The target is the RNA-polymerase II-associated protein 3-like C-terminal domain-containing protein from Peronosporaceae, possibly just one domain of it.

Target sequence: MRGDSGQQKRLLGLRADYLRMIDPHNVGTIFKTAIESDVLCEIFHVFRHALLSPVASGTSEGEGDVTFVREFASELTKVPRFNMTVMFLSASEKEDMAWVIEHLRLLKDGDEVETRAVADLKKLYELP

Starting nanobody (both chains numbered sequentially): EVQLVESGGGLVQAGGSLRLSCVASGITITNRLMAWYRQPPGNERDWVATIRRSSTLYADSVKGRFTVSRDNAKNTLYLQMNSLEPEDTATYYCWDYKTNIWGQGTLVTVSS

Structure prediction before any mutation:
Amino acid sequence: MRGDSGQQKRLLGLRADYLRMIDPHNVGTIFKTAIESDVLCEIFHVFRHALLSPVASGTSEGEGDVTFVREFASELTKVPRFNMTVMFLSASEKEDMAWVIEHLRLLKDGDEVETRAVADLKKLYELP
Amino acid sequence: EVQLVESGGGLVQAGGSLRLSCVASGITITNRLMAWYRQPPGNERDWVATIRRSSTLYADSVKGRFTVSRDNAKNTLYLQMNSLEPEDTATYYCWDYKTNIWGQGTLVTVSS
């Protein structure tokens, strides 16, 4: 147990604001050689708790964030050595990824293109 | 004005059952993505269950014991909690994704 919970919410919000400034199509440039497992897990922690979950969110713009998260998650799978990074993650390290991808599936239900994209993500992130 | 009001919390023995209700006003809950969260004493708020349309998701810690459902005619979301354990002791909150509105919470205490 660490830190002030209000400070943790502020830091999470700042990280979300930073991530929102990234065009998902630039992810390959940012991670041109690889993505470290702890960075990947932290990105999904922010996706879950700041962009898709209300606990840390101060914004109401869910649809823009849903599309952003799905596109970002898709572009991450194209980073070199991505499959190696995911292959060595434990179930506990994948908890945020699993939560995000299952909630994307619910949120995109009814959109055939997006539903297929999310199903592909589930496979690429090696989720059960 | 949008409001979510939880009820049904209380003291229950381990192994017992309890059903929580969340009555919504100002929105129609039909087909919406809504969730239950809980906050154990001295801890952060944890996700419990989500429902959208007819699809549901559960946290691993409650899967098989808890069931989320809704009654559209009563505009009410439910959480049926069976086989309760002391670790389920928490304030339970109802949440609506689209409005980002929370209820006030209802306290569940599970005694051993």

Every structure and binding outcome here comes from computation rather than measurement.

The first step is R53->Y in the binder's CDR2. R53 forms a salt bridge with the target's loop residue D109 and a hydrogen bond to its backbone. If this change is made, the binder is predicted to bind worse. The variant has no reliable pose, but tyrosine carries no positive charge, so losing the salt bridge is a likely cause. The starting design remains the reference.

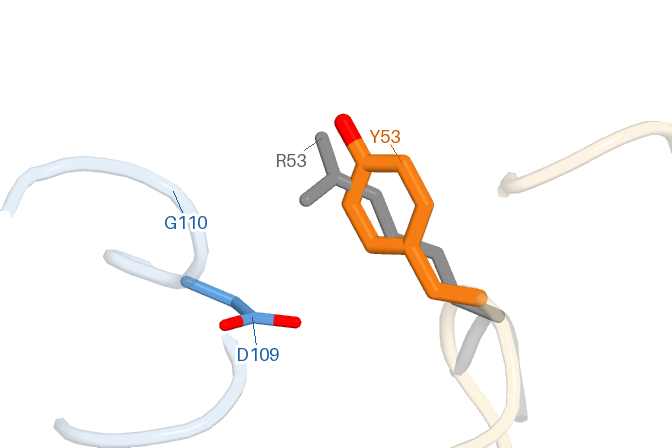
R53->Y near target D109 and G110, with the old side chain in gray, the new one in orange and target residues in blue. In every panel, a dashed line is a polar contact in that particular model; only those that persist from model to model count as bonds in the text.

The next step, L57->S, alters a CDR2 leucine that rests on the target's helical residues E102, H103 and L106. The computed verdict is strongly destabilizing for binding, and the change is dropped. No dependable complex emerges. A small, polar serine probably cannot cover the surface that leucine buries.

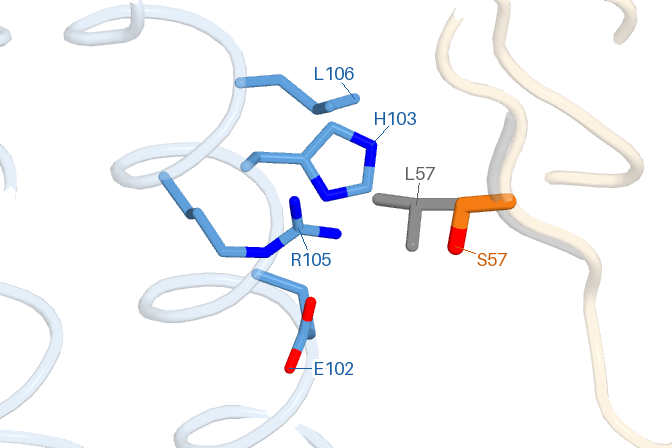
L57->S laid onto the reference pose, with target E102, H103, R105 and L106.

T50->D/R53->H changes two CDR2 residues: T50, which lies against target H103 and hydrogen-bonds to it, and R53, the partner of target D109. Engineered into the reference, the pair greatly loosens predicted binding and is discarded. The variant cannot be placed with confidence. Aspartate may be costly to bury, and histidine is shorter than arginine and mostly uncharged, but this step cannot divide the blame.

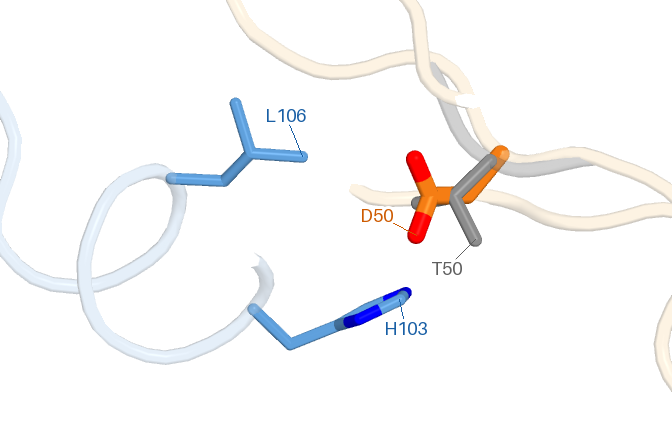
T50->D laid onto the reference pose, with target H103 and L106.

N100->Q lengthens a CDR3 side chain that sits against P54 in a target loop. The calculations indicate that it favors complex formation, and the variant becomes the reference. Q100 only grazes target P54 and S60. Elsewhere, binder Y37 gains contact with target P54 and binder S55 with target L106, while binder Y97 leaves target G62. The benefit may come from this resettling, since the glutamine's own contacts hardly explain it.

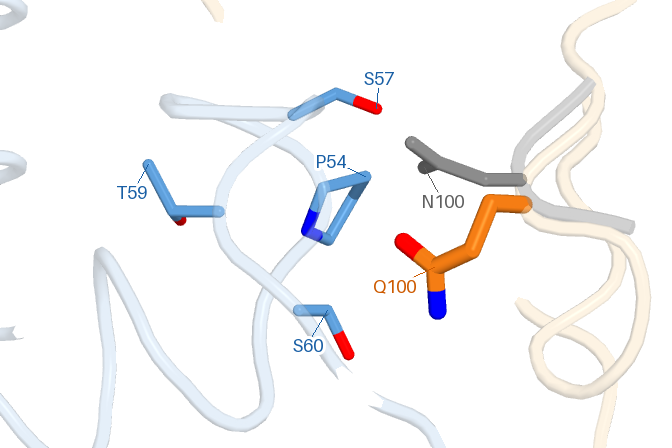
N100->Q with target P54, S57, T59 and S60.

T50->D/S55->L combines aspartate at the CDR2 position facing target H103 with leucine in place of the serine touching target L106. Following these changes, the binder is expected to bind far more weakly, so neither is kept. There is no trustworthy pose. Both variants containing D50 fare badly, which casts suspicion on it, but leucine could also crowd position 55.

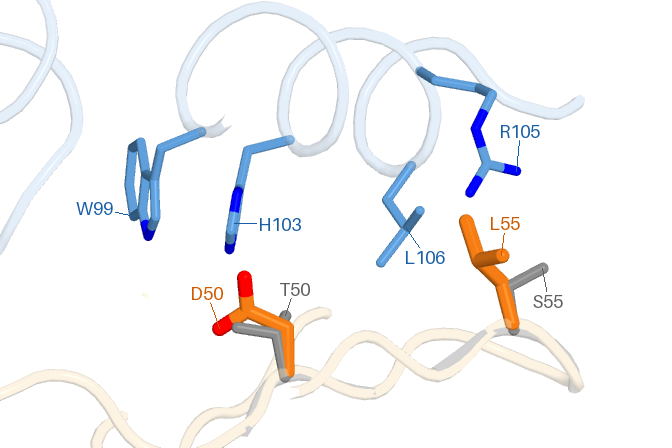
T50->D/S55->L laid onto the reference pose, with target W99, H103, R105 and L106.

S55->Y, on its own, puts an aromatic ring where the binder's serine meets target L106. This sharply weakens predicted affinity, and the reference stands. The prediction settles on no clear pose. A neighboring leucine might seem to invite a larger hydrophobic partner, but there may be room here only for a small one.

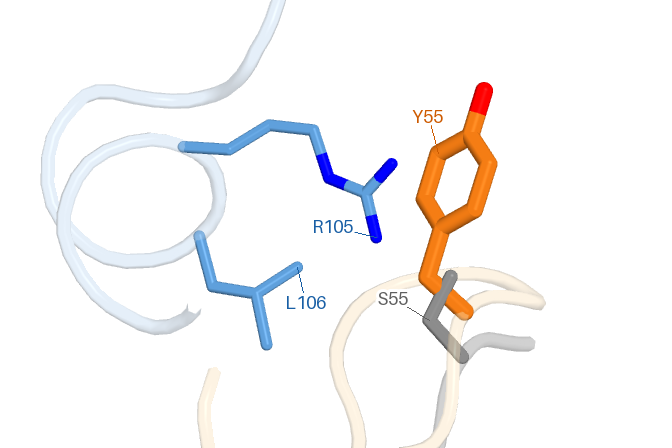
S55->Y with target R105 and L106.

I51->G removes a CDR2 side chain that has no steady contact with the target. With this change, the binder is predicted to bind worse, so I51 stays. Glycine makes no steady contact either, yet binder R52 and S55 lose their packing on target L106, while binder L33 picks up L106 and R52 lies against target D109. Isoleucine probably supports CDR2 from within, and flexible glycine may let its neighbors slip.

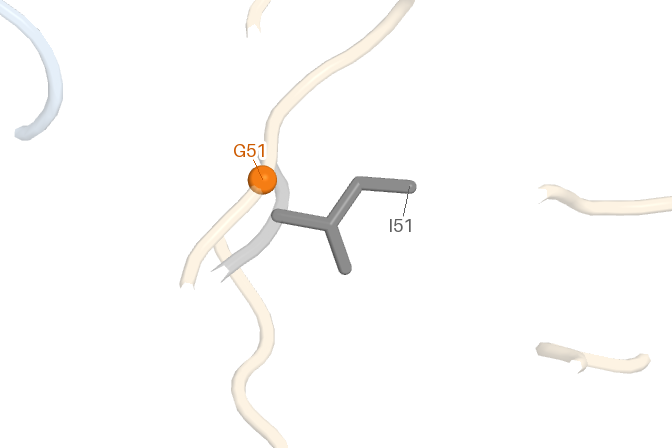
I51->G, with no target residue close enough to be drawn.

L57->Y enlarges the binder residue covering target E102, H103 and L106. In the model it is strongly destabilizing for binding, and it is set aside. No convincing pose is found. Taken with the serine result, this suggests a site that needs leucine's size and shape, which a long, flat ring does not supply.

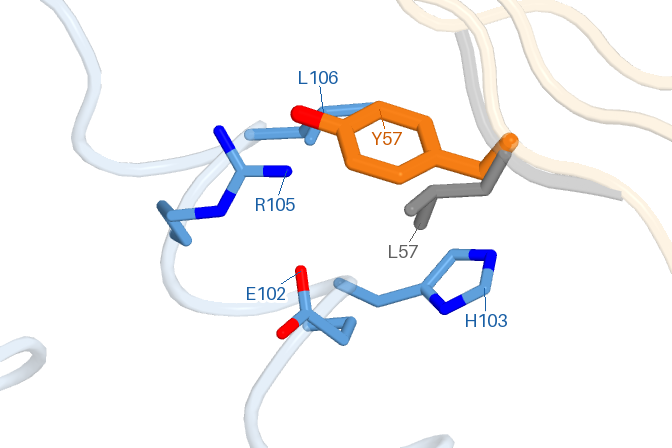
L57->Y laid onto the reference pose, with target E102, H103, R105 and L106.

R53->F replaces the binder's salt-bridge partner for target D109 with a nonpolar ring. Introduced into the reference, it loosens predicted binding a great deal and is not retained. The pose is uncertain. Like tyrosine, phenylalanine offers no charge to the aspartate, which supports the inference that this position needs a cation.

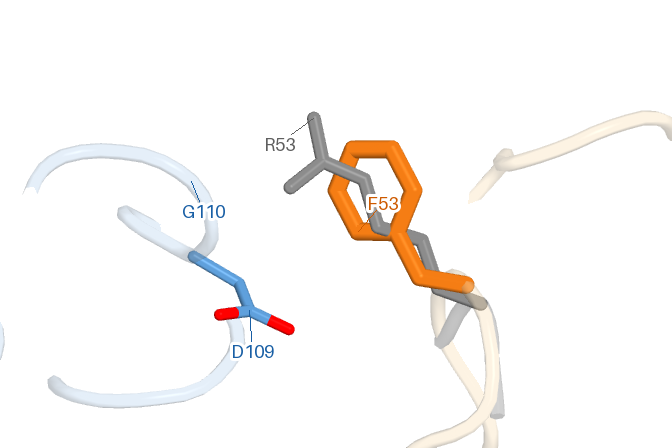
R53->F with target D109 and G110.

S55->F again changes the binder serine beside target L106. The calculations indicate that it heavily disfavors complex formation, and serine is kept. The variant has no well-defined placement. Phenylalanine lacks tyrosine's hydroxyl and fares similarly, so bulk is the likelier problem, although the loss of serine's own hydroxyl could also matter.

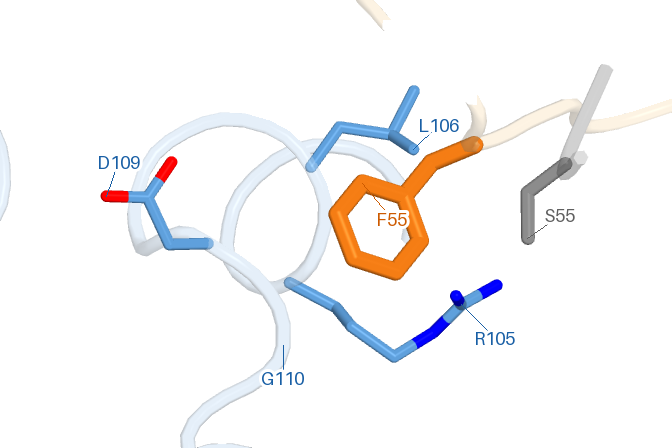
S55->F with target R105, L106, D109 and G110.

K98->E/Q100->N reverses the charge of a CDR3 lysine with no steady target contact and restores asparagine where glutamine brushes target P54 and S60. Following this pair, modelled binding is weaker, and the reference is unchanged. E98 just reaches target S60. N100 lies against target P54 and hydrogen-bonds to the backbone of P54 and A56, but binder S55 loses target L106. Added hydrogen bonds thus do not guarantee a better design. The loss fits the earlier preference for Q100, leaving the role of E98 unknown.

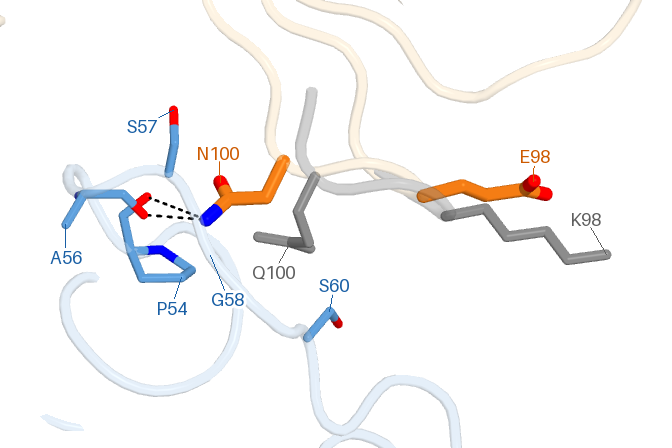
K98->E/Q100->N with target P54, A56, S57, G58 and S60.

M34->L swaps one hydrophobic CDR1 residue for another at a position without steady target contact. It improves predicted affinity and is carried into the new reference. Leucine also stays off the target, and binder R52 loses a hydrogen bond to the backbone of target D109. The contacts do not explain the gain, though better packing inside the nanobody is possible.

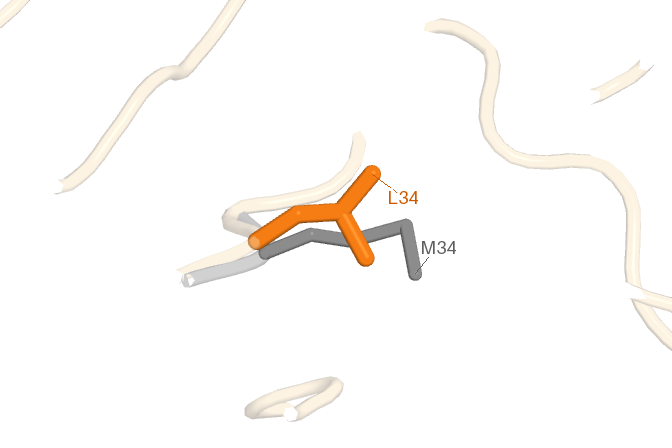
M34->L, with no target residue near enough to be drawn.

L57->A trims the binder leucine that spans target E102, H103 and L106. If it is made, the binder is expected to bind far worse, so leucine remains. Alanine reaches only E102, and binder S55 loses target L106. New contacts from binder T50 to target L106, and from the binder's T56 backbone to target R105, apparently do not compensate. Nonpolar character alone seems insufficient without leucine's reach.

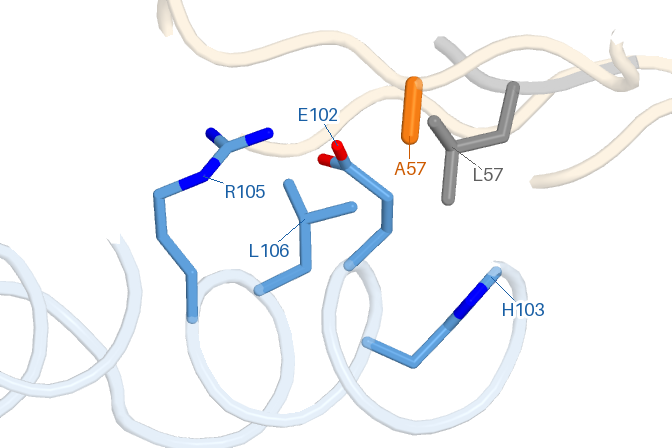
L57->A with target E102, H103, R105 and L106.

Q100->T shortens the CDR3 residue that lightly touches target P54 and S60. The computed effect is strongly destabilizing for binding, and the change is rejected. Threonine holds no steady contact, and the binder shifts on the target. Its short, branched side chain may fail to reach the target loop or may alter the shape of CDR3.

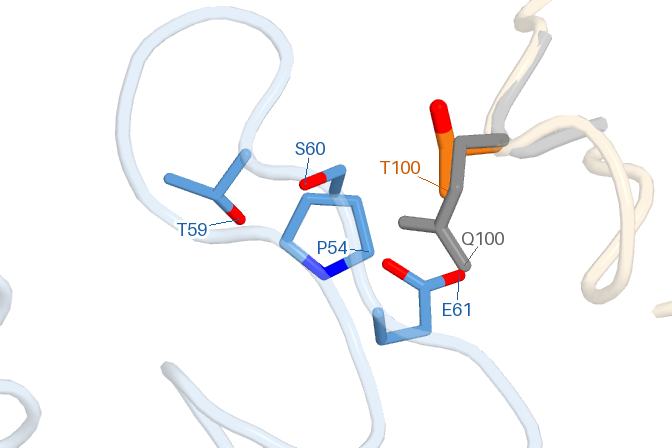
Q100->T with target P54, T59, S60 and E61.

N31->D/Y97->R changes a CDR1 asparagine with no steady target contact and a CDR3 tyrosine nestled against target L52, V66 and L107. Built into the reference, the pair tightens predicted binding, and both changes are carried forward. D31 stays clear of the target. R97 keeps the L107 contact and hydrogen-bonds to the backbone of target L51 and L52. Binder R52 regains its hydrogen bond to the backbone of target D109, and binder R53 now also packs against D109. Arginine plausibly suits this spot because its stem can lie on leucine while its tip meets carbonyls at a helix end. Neither change is tested alone, however, so the credit belongs to the pair.

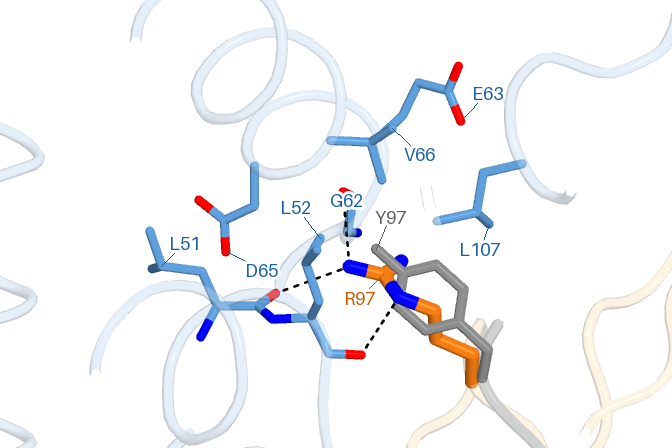
Y97->R with target L51, L52, G62, E63, D65, V66 and L107.

W95->Q replaces a CDR3 tryptophan that lies against target S53 and P54. The calculations indicate that it strongly disfavors complex formation, and it is left out. No reliable pose results. Aromatic rings stack well on proline, and the smaller, polar glutamine probably gives up that broad contact.

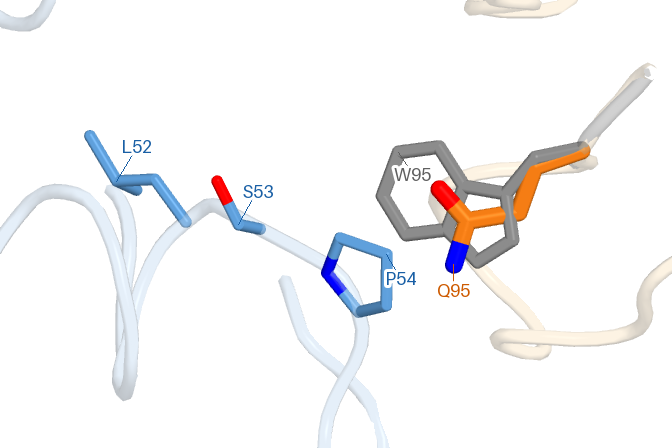
W95->Q laid onto the reference pose, with target L52, S53 and P54.

T50->F puts a large ring in place of the binder threonine that touches and hydrogen-bonds to target H103. Following this change, predicted binding is far weaker, and T50 is retained. The complex is not confidently modelled. Phenylalanine cannot make the hydrogen bond and probably crowds the helix. With the aspartate variants, this suggests a preference for a small, neutral, polar side chain.

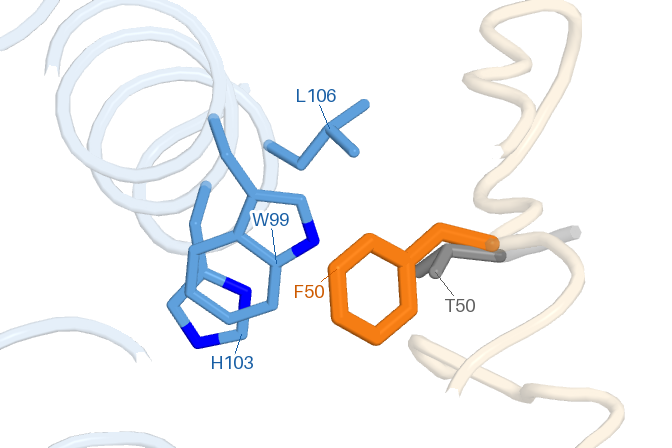
T50->F with target W99, H103 and L106.

The best design overall carries N31->D/M34->L/Y97->R/N100->Q. It has a confidently modelled interface and is predicted to bind far better than the starting nanobody.

Final sequence: EVQLVESGGGLVQAGGSLRLSCVASGITITDRLLAWYRQPPGNERDWVATIRRSSTLYADSVKGRFTVSRDNAKNTLYLQMNSLEPEDTATYYCWDRKTQIWGQGTLVTVSS

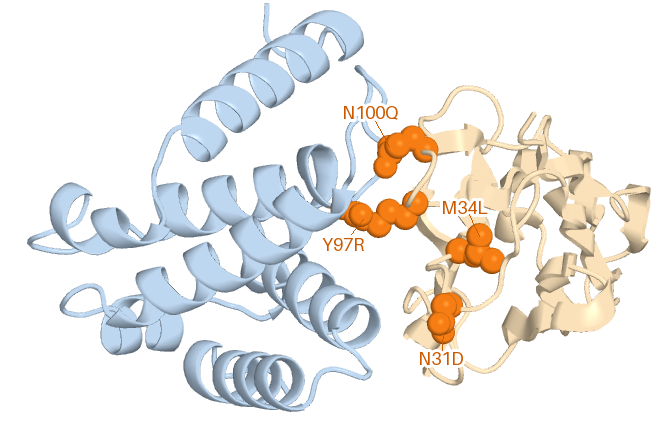
The whole final complex, with the target in pale blue, the binder in pale orange and the side chains that differ from the start as orange spheres.

The predictions favor a binder that fits closely along the target helix bearing W99, E102, H103, L106 and L107. On the binder, that means leucine at 57, a small hydrogen-bonding threonine at 50 and a small serine at 55, with W47 and L33 adding cover that these steps do not test. At the end of that helix, they favor arginine at binder 53 to pair with target D109, while binder R52 bonds to the nearby backbone.

Around target L51 to P54, the predictions favor tryptophan at binder 95 and glutamine at 100, which join the framework residues Y37 and W102 around the proline. They also favor arginine at 97, tested only alongside D31, for reaching the backbone of target L51 and L52. Away from the interface, they prefer leucine at binder 34 and isoleucine over glycine at 51.

The changes they disfavor in the binder are rings at 50, 53, 55 or 57, smaller side chains at 57, 95 or 100, and probably a negative charge at 50.